The target was adenylate kinase from Brucella anthropi.

Target sequence: MRLILLGPPGAGKGTQAGLLTKKHGIPQLSTGDMLRAAVAQQSEIGKRAKAVMDAGQLVSDEIVNQIVSERIDAPDCANGFILDGYPRTVPQAQALGTMLAGKGLKLDAVIELKVDENALVKRMESRVAETIAKGGQVRSDDNPEAFRKRLVEYREKTSPLSSYYAGTGELRVINGMAPVEEVTAEIERILVPA

Starting antibody Fv: VH: EVQLQQSGAELVRAGSSVKMSCKASGYTFTNYVMNWVKQRPGQGLEWIGYIFPKVDLIKYNEKFKGKTTLTVDKSSSTAYMQLRSLTSEDSAVYFCAREGGRGVAGSLAYWGQGTTLTVSS VL: DISMTQGTSSLSARLGDRVTISCRASQDVYNILNWYQQKPDGTVSLLIYYTKKLASGVPSRFSGSGSGTDYSLTISTLEQEDIATYFCQQFIYVPPTFGGGTKLEIK

Modelled complex:
């Protein structure tokens, strides 16, 4: 079972990833965690990544793709995995497709949790109003305006990726606003045997 | 071989209810999503809803909430659709259709033969 | 709801002709689009899923294409058994919605 989860802040992506990893015995793979692990293990690719970061440079797609390639070969990925935060670009998605094909593997689905952005902002506004009414303070990064900006940025960065996976036939869109149990059931619907 | 056998044609009076069946064979009934589709002449096809017996999930098209109840009998591998408060607008052919599995989920891969409902005043 | 428009409700063609049936969605459906065939006896079957993937047992003379809002079904060489009504359907958004259908006849 090999999945990509896509979803903006507030979509419940982390909740669904946790339920799927527990139910299916597969790891959730984040780019940051994979990078940190490669660096800590002092693998050849981890040493290259550390050198680039120590020089104040961004880690290239070549390095990230190699870290992902090595990570999915680990024994705990034998039954599959959930990718989170990778791919983030169409070139990375293409590299992943080539990488998996070279290993005799394929994605089972790319699942996008669709949200009502206005409804999510309204939920944040209600929580902010409740916090103020109780005498609390609103953090600058948790306010509705900052949250709306992050939603717009997420949509703009992810739209080409969603279009790419729609073109490959791997994209599945689920209502991320539904109750947790319904979202989980919709994901299981996508994963029924062929 | 997957087969969906629907119940026979119905002639019913306006204001009454009807319950039609879709008996499934050739697969593990509870593992797949069963959909219902309405077809009126000149109106095309309308999705009514689905039932996923494995997780007891039911979804309705908002247009059919309150009109329609979807149920299953897992022991007989049979899906049911009940229509209530019938009017002439409910006169149509009704199909059950099973979704395909992984890779084709959401696509209606297997269709029943249809049940014709005629509502008389 | 996403409206699906098939611009031609009826189409006549000769045996052996190349036939194209169009379908337009009211917004991007991300290639998550099916084609169904309904024979004159009322039998419905899946022809194409995800814009271009042939369902099991479908002859290779059928093909699908499109992206964004514009999609089409093509029959490369029309045969007698292809007399039917053809429906497109998007299934990325709930409710899944169908086009009005295109009835194909042999002239």
């Amino acid at each position: 079972m090999r999945l990509i989860l896509l979803g903006p802040p507030g979509a419940g992506k982390g909740t669904q990833a946790g339920l799927l990893t527990k139910k299916h015995g597969i790891p959730q793979l984040s780019t940051g965690d994979m990078l940190r692990a490669a660096v800590a293990q002092q693998s050849e690719i981890g040493k290259r990544a550390k050198a680039v970061m120590d020089a104040g440079q961004l880690v290239s797609d070549e390095i990230v793709n190699q870290i992902v390639s090595e990570r999915i070969d680990a024994p705990d990925c034998a039954n599959g995995f959930i990718l989170d935060g990778y791919p983030r670009t169409v070139p990375q998605a293409q590299a992943l497709g080539t990488m998996l094909a070279g290993k005799g593997l394929k994605l089972d689905a790319v699942i996008e949790l669709k949200v009502d952005e206005n409804a999510l902002v309204k939920r944040m506004e209600s929580r902010v109003a409740e916090t103020i009414a109780k005498g609390g303070q609103v953090r600058s990064d948790d306010n509705p305006e900052a949250f709306r900006k992050r939603l717009v940025e997420y949509r703009e960065k992810t739209s080409p990726l969603s279009s790419y996976y729609a073109g490959t036939g791997e994209l599945r869109v689920i209502n991320g606003m539904a109750p947790v149990e319904e979202v989980t059931a919709e994901i299981e619907r996508i994963l029924v045997p062929a | 071989e997957v087969q969906l056998q629907q119940s026979g044609a119905e002639l019913v009076r306006a204001g009454s209810s009807v319950k039609m069946s879709c008996k499934a064979s050739g697969y593990t009934f509870t593992n797949y999503v069963m959909n219902w589709v309405k077809q009126r002449p000149g109106q095309g096809l309308e999705w009514i809803g689905y039932i996923f017996p494995k997780v007891d999930l039911i979804k309705y098209n908002e247009k059919f909430k309150g009109k329609t109840t979807l149920t299953v009998d897992k022991s007989s591998s049979t899906a049911y659709m009940q229509l209530r408060s019938l009017t002439s607008e409910d006169s149509a052919v009704y199909f059950c259709a099973r979704e395909g599995g992984r890779g084709v989920a959401g696509s209606l891969a297997y269709w029943g033969q249809g049940t014709t409902l005629t509502v008389s005043s | 709801d996403i409206s699906m428009t098939q611009g031609t409700s009826s189409l006549s063609a000769r045996l052996g002709d190349r036939v194209t049936i169009s379908c337009r969605a009211s917004q991007d459906v991300y290639n998550i689009l099916n084609w169904y065939q309904q024979k004159p006896d009322g039998t419905v079957s899946l022809l194409i899923y995800y814009t271009k993937k042939l369902a099991s047992g479908v002859p290779s003379r059928f093909s699908g294409s499109g992206s964004g809002t514009d999609y089409s079904l093509t029959i490369s060489t029309l045969e007698q058994e292809d007399i039917a009504t053809y429906f497109c359907q998007q299934f990325i958004y709930v409710p899944p919605t169908f086009g009005g259908g295109t009835k194909l006849e042999i002239k």

Nothing here was measured experimentally; all structures and binding effects were computational predictions.

The first candidate combined aspartate in place of H:Gly101 with tryptophan in place of L:Tyr30 (H: and L: mark the antibody's heavy and light chains, each numbered sequentially; target residues have no prefix). Its predicted classification was affinity-reducing. Neither it nor the starting antibody could be placed reliably on the target, and the effects of the two mutations could not be separated. The starting antibody remained the parent sequence, the best design so far and the basis for further mutation.

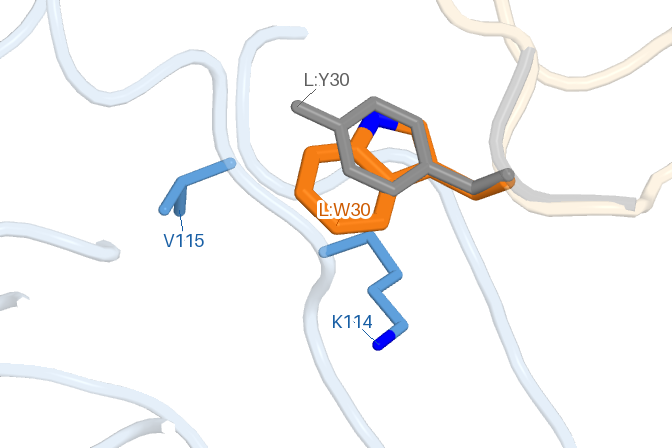
Tryptophan (orange) in place of L:Tyr30 (gray), with target residues Lys114 and Val115 (blue) and the old binder overlaid on the new pose. Dashes in these pictures mark polar contacts in a single prediction; a bond that most other predictions lack is treated as absent in the text.

For phenylalanine in place of L:Pro96, in CDR-L3, the call was that predicted binding went down. The binding mode stayed uncertain, so no contact could explain the loss.

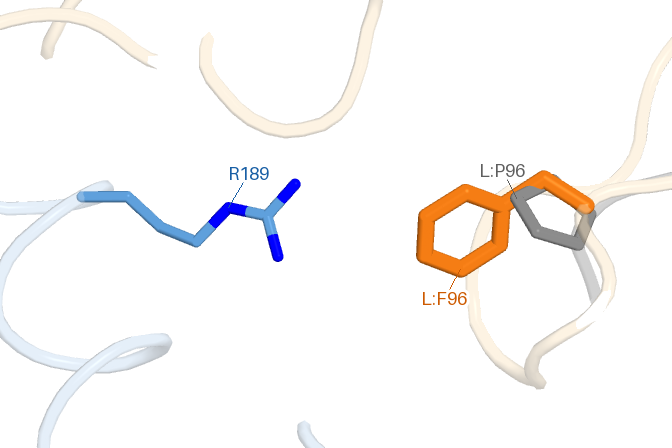
Phenylalanine in place of L:Pro96, with Arg189, the old binder overlaid on the new pose.

With tyrosine in place of H:Phe52, in CDR-H2, the target was predicted to be engaged less well than by the parent sequence. The mutation added only a hydroxyl, but there was no dependable structure to show what that group met.

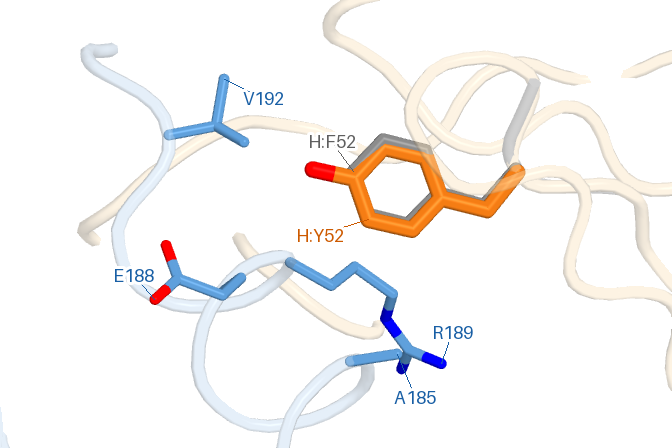
Tyrosine in place of H:Phe52, with Ala185, Glu188, Arg189 and Val192.

Phenylalanine in place of L:Tyr50 weakened predicted affinity. This was the reverse chemical change, removing a hydroxyl from CDR-L2, and the complex was again too uncertain to interpret.

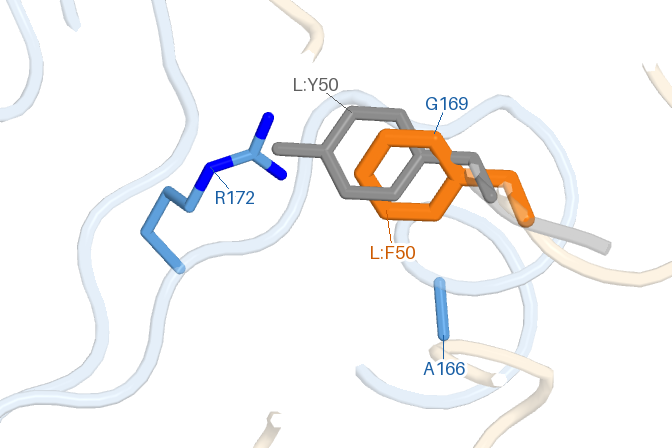
Phenylalanine in place of L:Tyr50, with Ala166, Gly169 and Arg172.

The candidate with tryptophan in place of H:Arg102 was computed to be affinity-reducing. It traded a positive charge in CDR-H3 for a bulky aromatic ring without settling the antibody on a site.

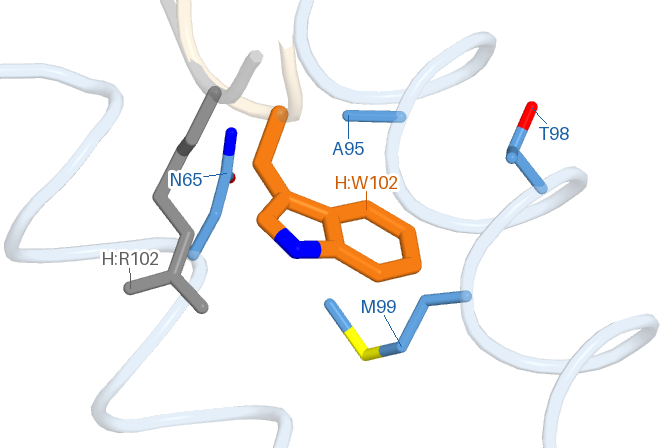
Tryptophan in place of H:Arg102, with Asn65, Ala95, Thr98 and Met99, the old binder overlaid on the new pose.

For threonine in place of H:Tyr32, in CDR-H1, predicted binding was down. Threonine has a much shorter reach, but with the placement unresolved, no particular lost contact could be blamed.

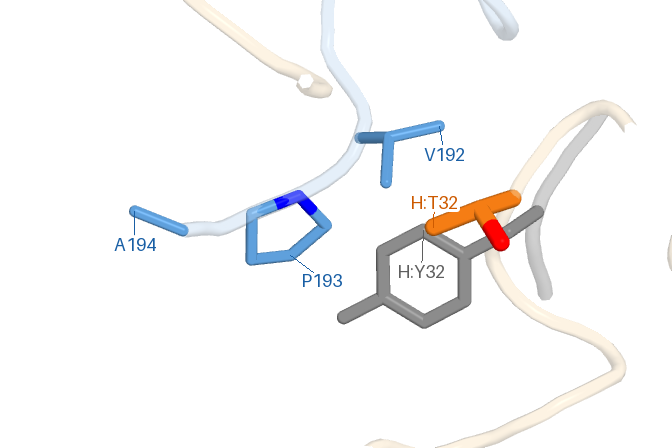
Threonine in place of H:Tyr32, with Val192, Pro193 and Ala194.

With tryptophan in place of L:Tyr93, in CDR-L3, modelled engagement was worse than for the parent sequence. The larger ring brought no clearer binding mode, and the parent sequence was still the starting antibody.

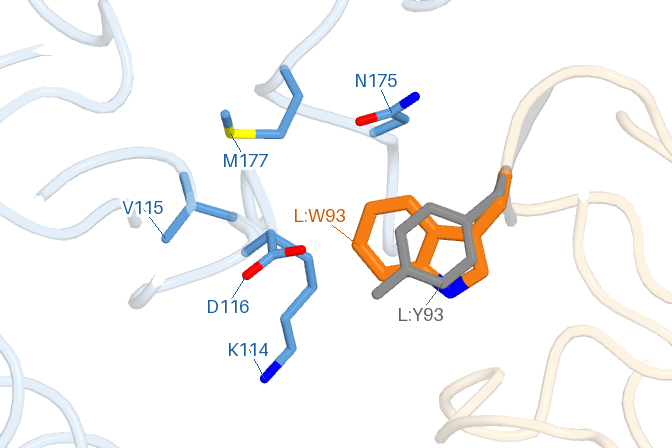
Tryptophan in place of L:Tyr93, with Lys114, Val115, Asp116, Asn175 and Met177, the old binder overlaid on the new pose.

Tyrosine in place of H:Leu57, in CDR-H2, greatly improved predicted affinity. The antibody now took a well-defined position, with H:Tyr57 lying against Glu181, Glu182 and Ala185 on a helix near the target's C-terminus. A broad ring with a polar tip plausibly suited this surface better than leucine, since it can cover alanine and the glutamate methylenes while tolerating the charges beside them. This candidate became the parent sequence.

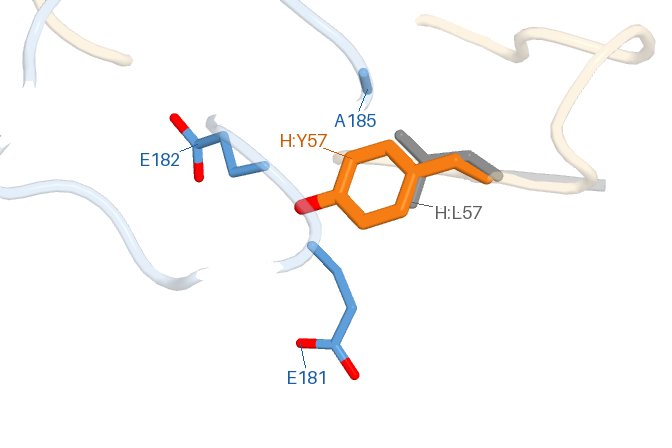
Tyrosine in place of H:Leu57, with Glu181, Glu182 and Ala185, the old binder overlaid on the new pose.

Leucine in place of H:Phe52 was classified as strongly affinity-reducing in the prediction. The phenylalanine had rested against Glu188 and Arg189, further along that helix, whereas leucine met Val192 instead. H:Val55 also lost its contact with Glu188, and H:Tyr57 its contact with Glu181. Gains elsewhere, including a hydrogen bond from H:Tyr50 to Glu186, did not compensate, suggesting that the flat ring helped seat CDR-H2 on the helix. Phenylalanine was kept.

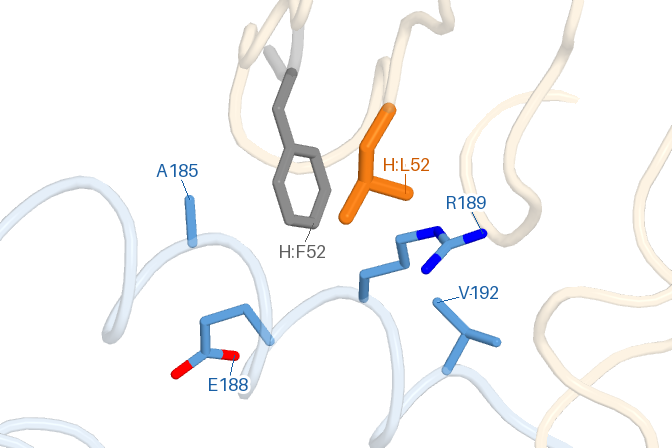
Leucine in place of H:Phe52, with Ala185, Glu188, Arg189 and Val192.

The call for aspartate in place of H:Gly106, in CDR-H3, was that predicted binding fell sharply. Glycine had only grazed Arg189, and although an acid might have paired with that arginine, the complex lost its defined arrangement altogether. The loop may have needed glycine's small size or backbone freedom. The mutation was dropped.

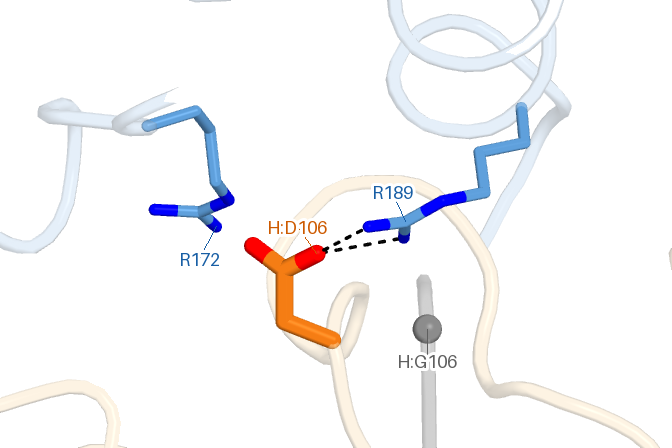
Aspartate in place of H:Gly106, with Arg172 and Arg189.

With arginine in place of H:Gly103 and alanine in place of L:Ile32, the target was predicted to be engaged better than by the parent sequence. In CDR-H3, glycine had just brushed Arg172. The arginine formed a salt bridge with Asp108, hydrogen-bonded to the Leu107 backbone and used its own backbone to bond with Arg172, though it also lay against the like-charged Lys106. In CDR-L1, alanine gave up the packing that isoleucine had made on Val173. Elsewhere, H:Tyr50 gained contacts with Glu186 and Arg189, and L:Lys53 no longer sat close to the positive Arg172. The new polar bonds may have outweighed the lost packing, but neither mutation was tested alone. Both were carried forward.

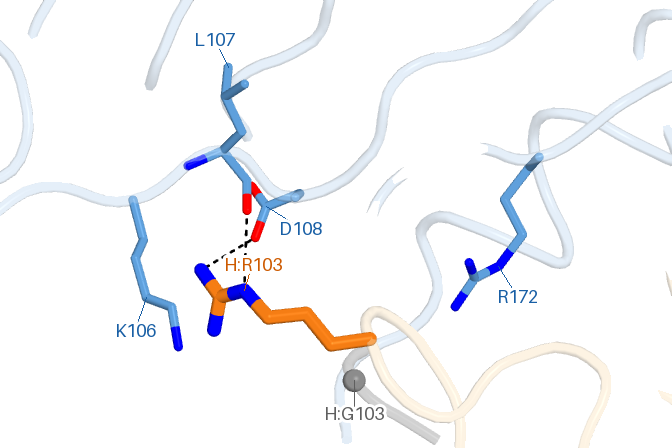
Arginine in place of H:Gly103, with Lys106, Leu107, Asp108 and Arg172, the old binder overlaid on the new pose.

Aspartate in place of H:Glu99, in CDR-H3, improved predicted affinity. Both acids formed a salt bridge with Arg189, but aspartate, shorter by a methylene, also packed against it. H:Arg102 gained a backbone-to-backbone hydrogen bond with Arg189, H:Ala105 came against the same residue, and H:Lys54 bonded to the Glu188 backbone. H:Tyr50 lost some packing and H:Tyr32 its bond to Pro193. The shorter acid probably drew the loop closer to the helix, and it joined the parent sequence.

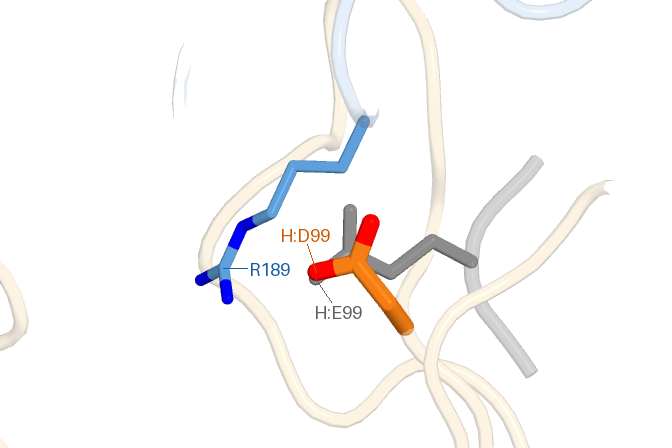
Aspartate in place of H:Glu99, with Arg189.

The candidate with proline in place of H:Gly101 was predicted to be strongly affinity-reducing. Glycine had made glancing contact with Arg189 and Val192, while proline sat against the terminal Ala194. The hydrogen bonds from H:Arg102 to Arg189 and from H:Lys54 to Glu188 disappeared, and H:Arg102 paired with Asp108. Proline's rigid backbone likely reshaped CDR-H3, and it was not retained.

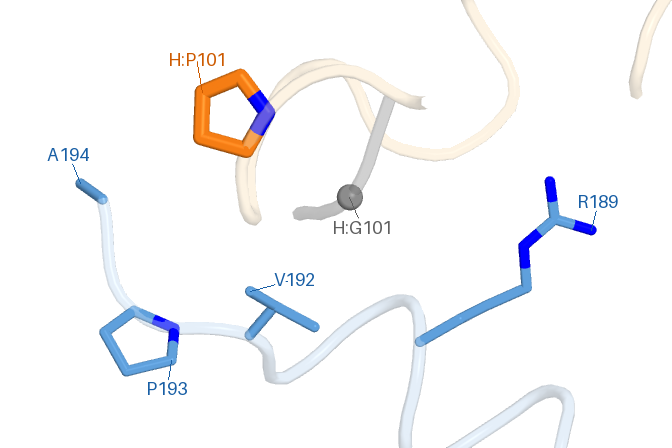
Proline in place of H:Gly101, with Arg189, Val192, Pro193 and Ala194.

Phenylalanine in place of L:Pro96 was tried again on the current parent sequence, and predicted binding was flat. Proline had made no consistent contact, and the ring only skimmed Glu186 and Arg189, apparently too lightly to matter. The same mutation had been unfavorable in the starting antibody, so its effect seemed to depend on the background. Proline stayed.

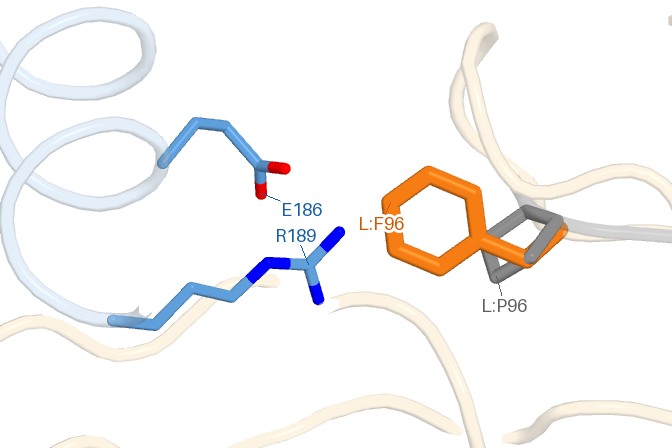
Phenylalanine in place of L:Pro96, with Glu186 and Arg189.

With threonine in place of H:Asn31, in CDR-H1, predicted engagement was worse than for the parent sequence. Asparagine had lightly touched Val192 and Pro193, and threonine packed more fully against Val192. Despite this and other gains, H:Lys54 and H:Arg102 lost their bonds to the Glu188 and Arg189 backbones, and H:Ala105 left Arg189. A closer local contact seemed to cost more valuable ones elsewhere, and asparagine was kept.

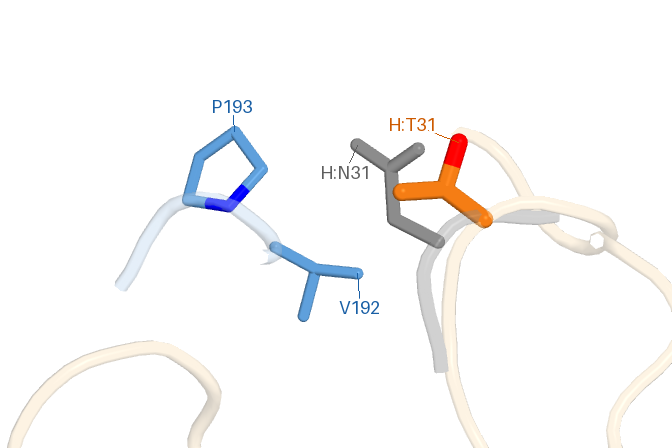
Threonine in place of H:Asn31, with Val192 and Pro193.

Lysine in place of H:Gly101 greatly weakened predicted affinity. It found no stable partner to replace glycine's light contacts with Arg189 and Val192. The same bonds to the helix backbone were lost, and H:Arg102 left Val192 and paired with Asp108. Since flexible lysine and rigid proline did similar damage, the position probably needed glycine's compactness or backbone geometry. The parent sequence was unchanged.

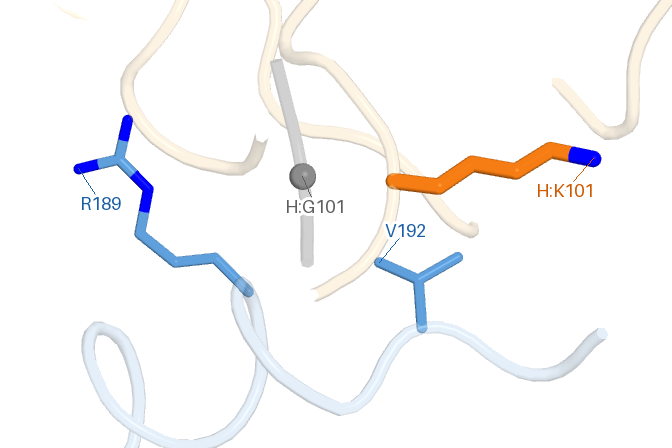
Lysine in place of H:Gly101, with Arg189 and Val192.

Valine in place of H:Lys59, in CDR-H2, was computed to be affinity-neutral. A salt bridge with Glu182 gave way to a faint contact, while H:Arg102 gained a hydrogen bond to the Val192 backbone. Either the bridge contributed little or the new bond may have offset its loss. The mutation was not carried forward.

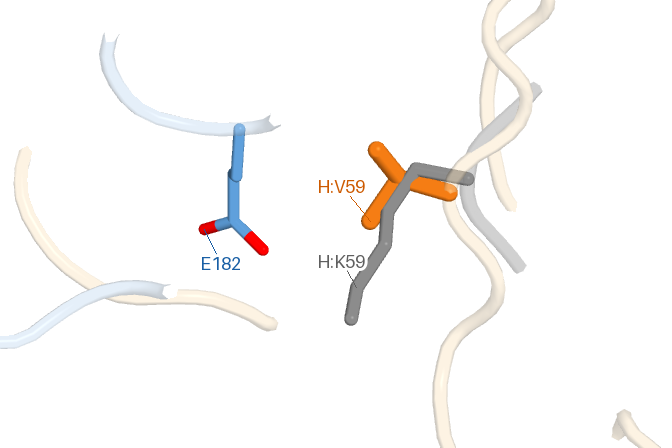
Valine in place of H:Lys59, with Glu182.

The best design overall carried tyrosine in place of H:Leu57, aspartate in place of H:Glu99, arginine in place of H:Gly103 and alanine in place of L:Ile32. It was predicted to bind far better than the starting antibody, with a confidently modelled interface.

Final sequence: VH: EVQLQQSGAELVRAGSSVKMSCKASGYTFTNYVMNWVKQRPGQGLEWIGYIFPKVDYIKYNEKFKGKTTLTVDKSSSTAYMQLRSLTSEDSAVYFCARDGGRRVAGSLAYWGQGTTLTVSS VL: DISMTQGTSSLSARLGDRVTISCRASQDVYNALNWYQQKPDGTVSLLIYYTKKLASGVPSRFSGSGSGTDYSLTISTLEQEDIATYFCQQFIYVPPTFGGGTKLEIK

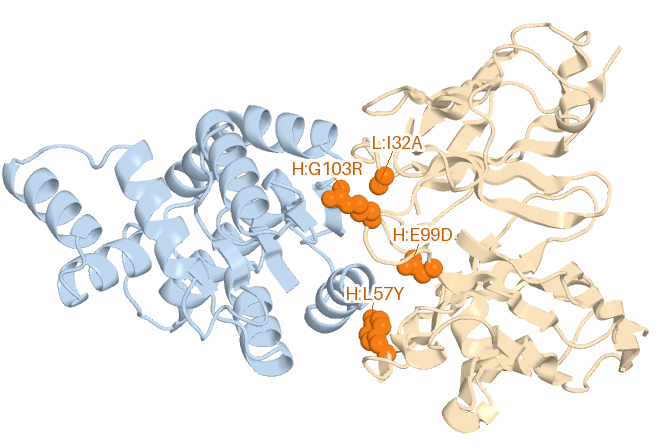
The final complex, with the target in pale blue, the binder in pale orange and the side chains that differ from the start as orange spheres.

The predictions favored a binder that covered the target helix from Glu181 to Ile190 with aromatic rings and well-placed polar groups. Tyrosine at H:57 suited Glu181, Glu182 and Ala185, while phenylalanine at H:52, over Ala185, Glu188 and Arg189, was preferred to both leucine and tyrosine. Arg189 was the hub, better served by aspartate than glutamate at H:99 and flanked by H:Val33 and H:Ala105. Hydrogen bonds from H:Lys54 and the H:Arg102 backbone to the helix backbone accompanied better predicted binding.

Beside the helix, L:Tyr30, L:Tyr50, L:Ile92 and L:Tyr93 covered the strand from Arg172 to Asn175 and nearby Lys114. Arginine at H:103 was tested only together with alanine at L:32, and in the final model it met Gly169, Glu170 and Arg172, so its earlier bridge to Asp108 did not appear essential.

The predictions argued against replacing the glycines at H:101 and H:106, removing the ring at H:52, or adding peripheral packing at the expense of bonds to the helix backbone. H:59 and L:96 each tolerated the substitution tried once the interface had formed.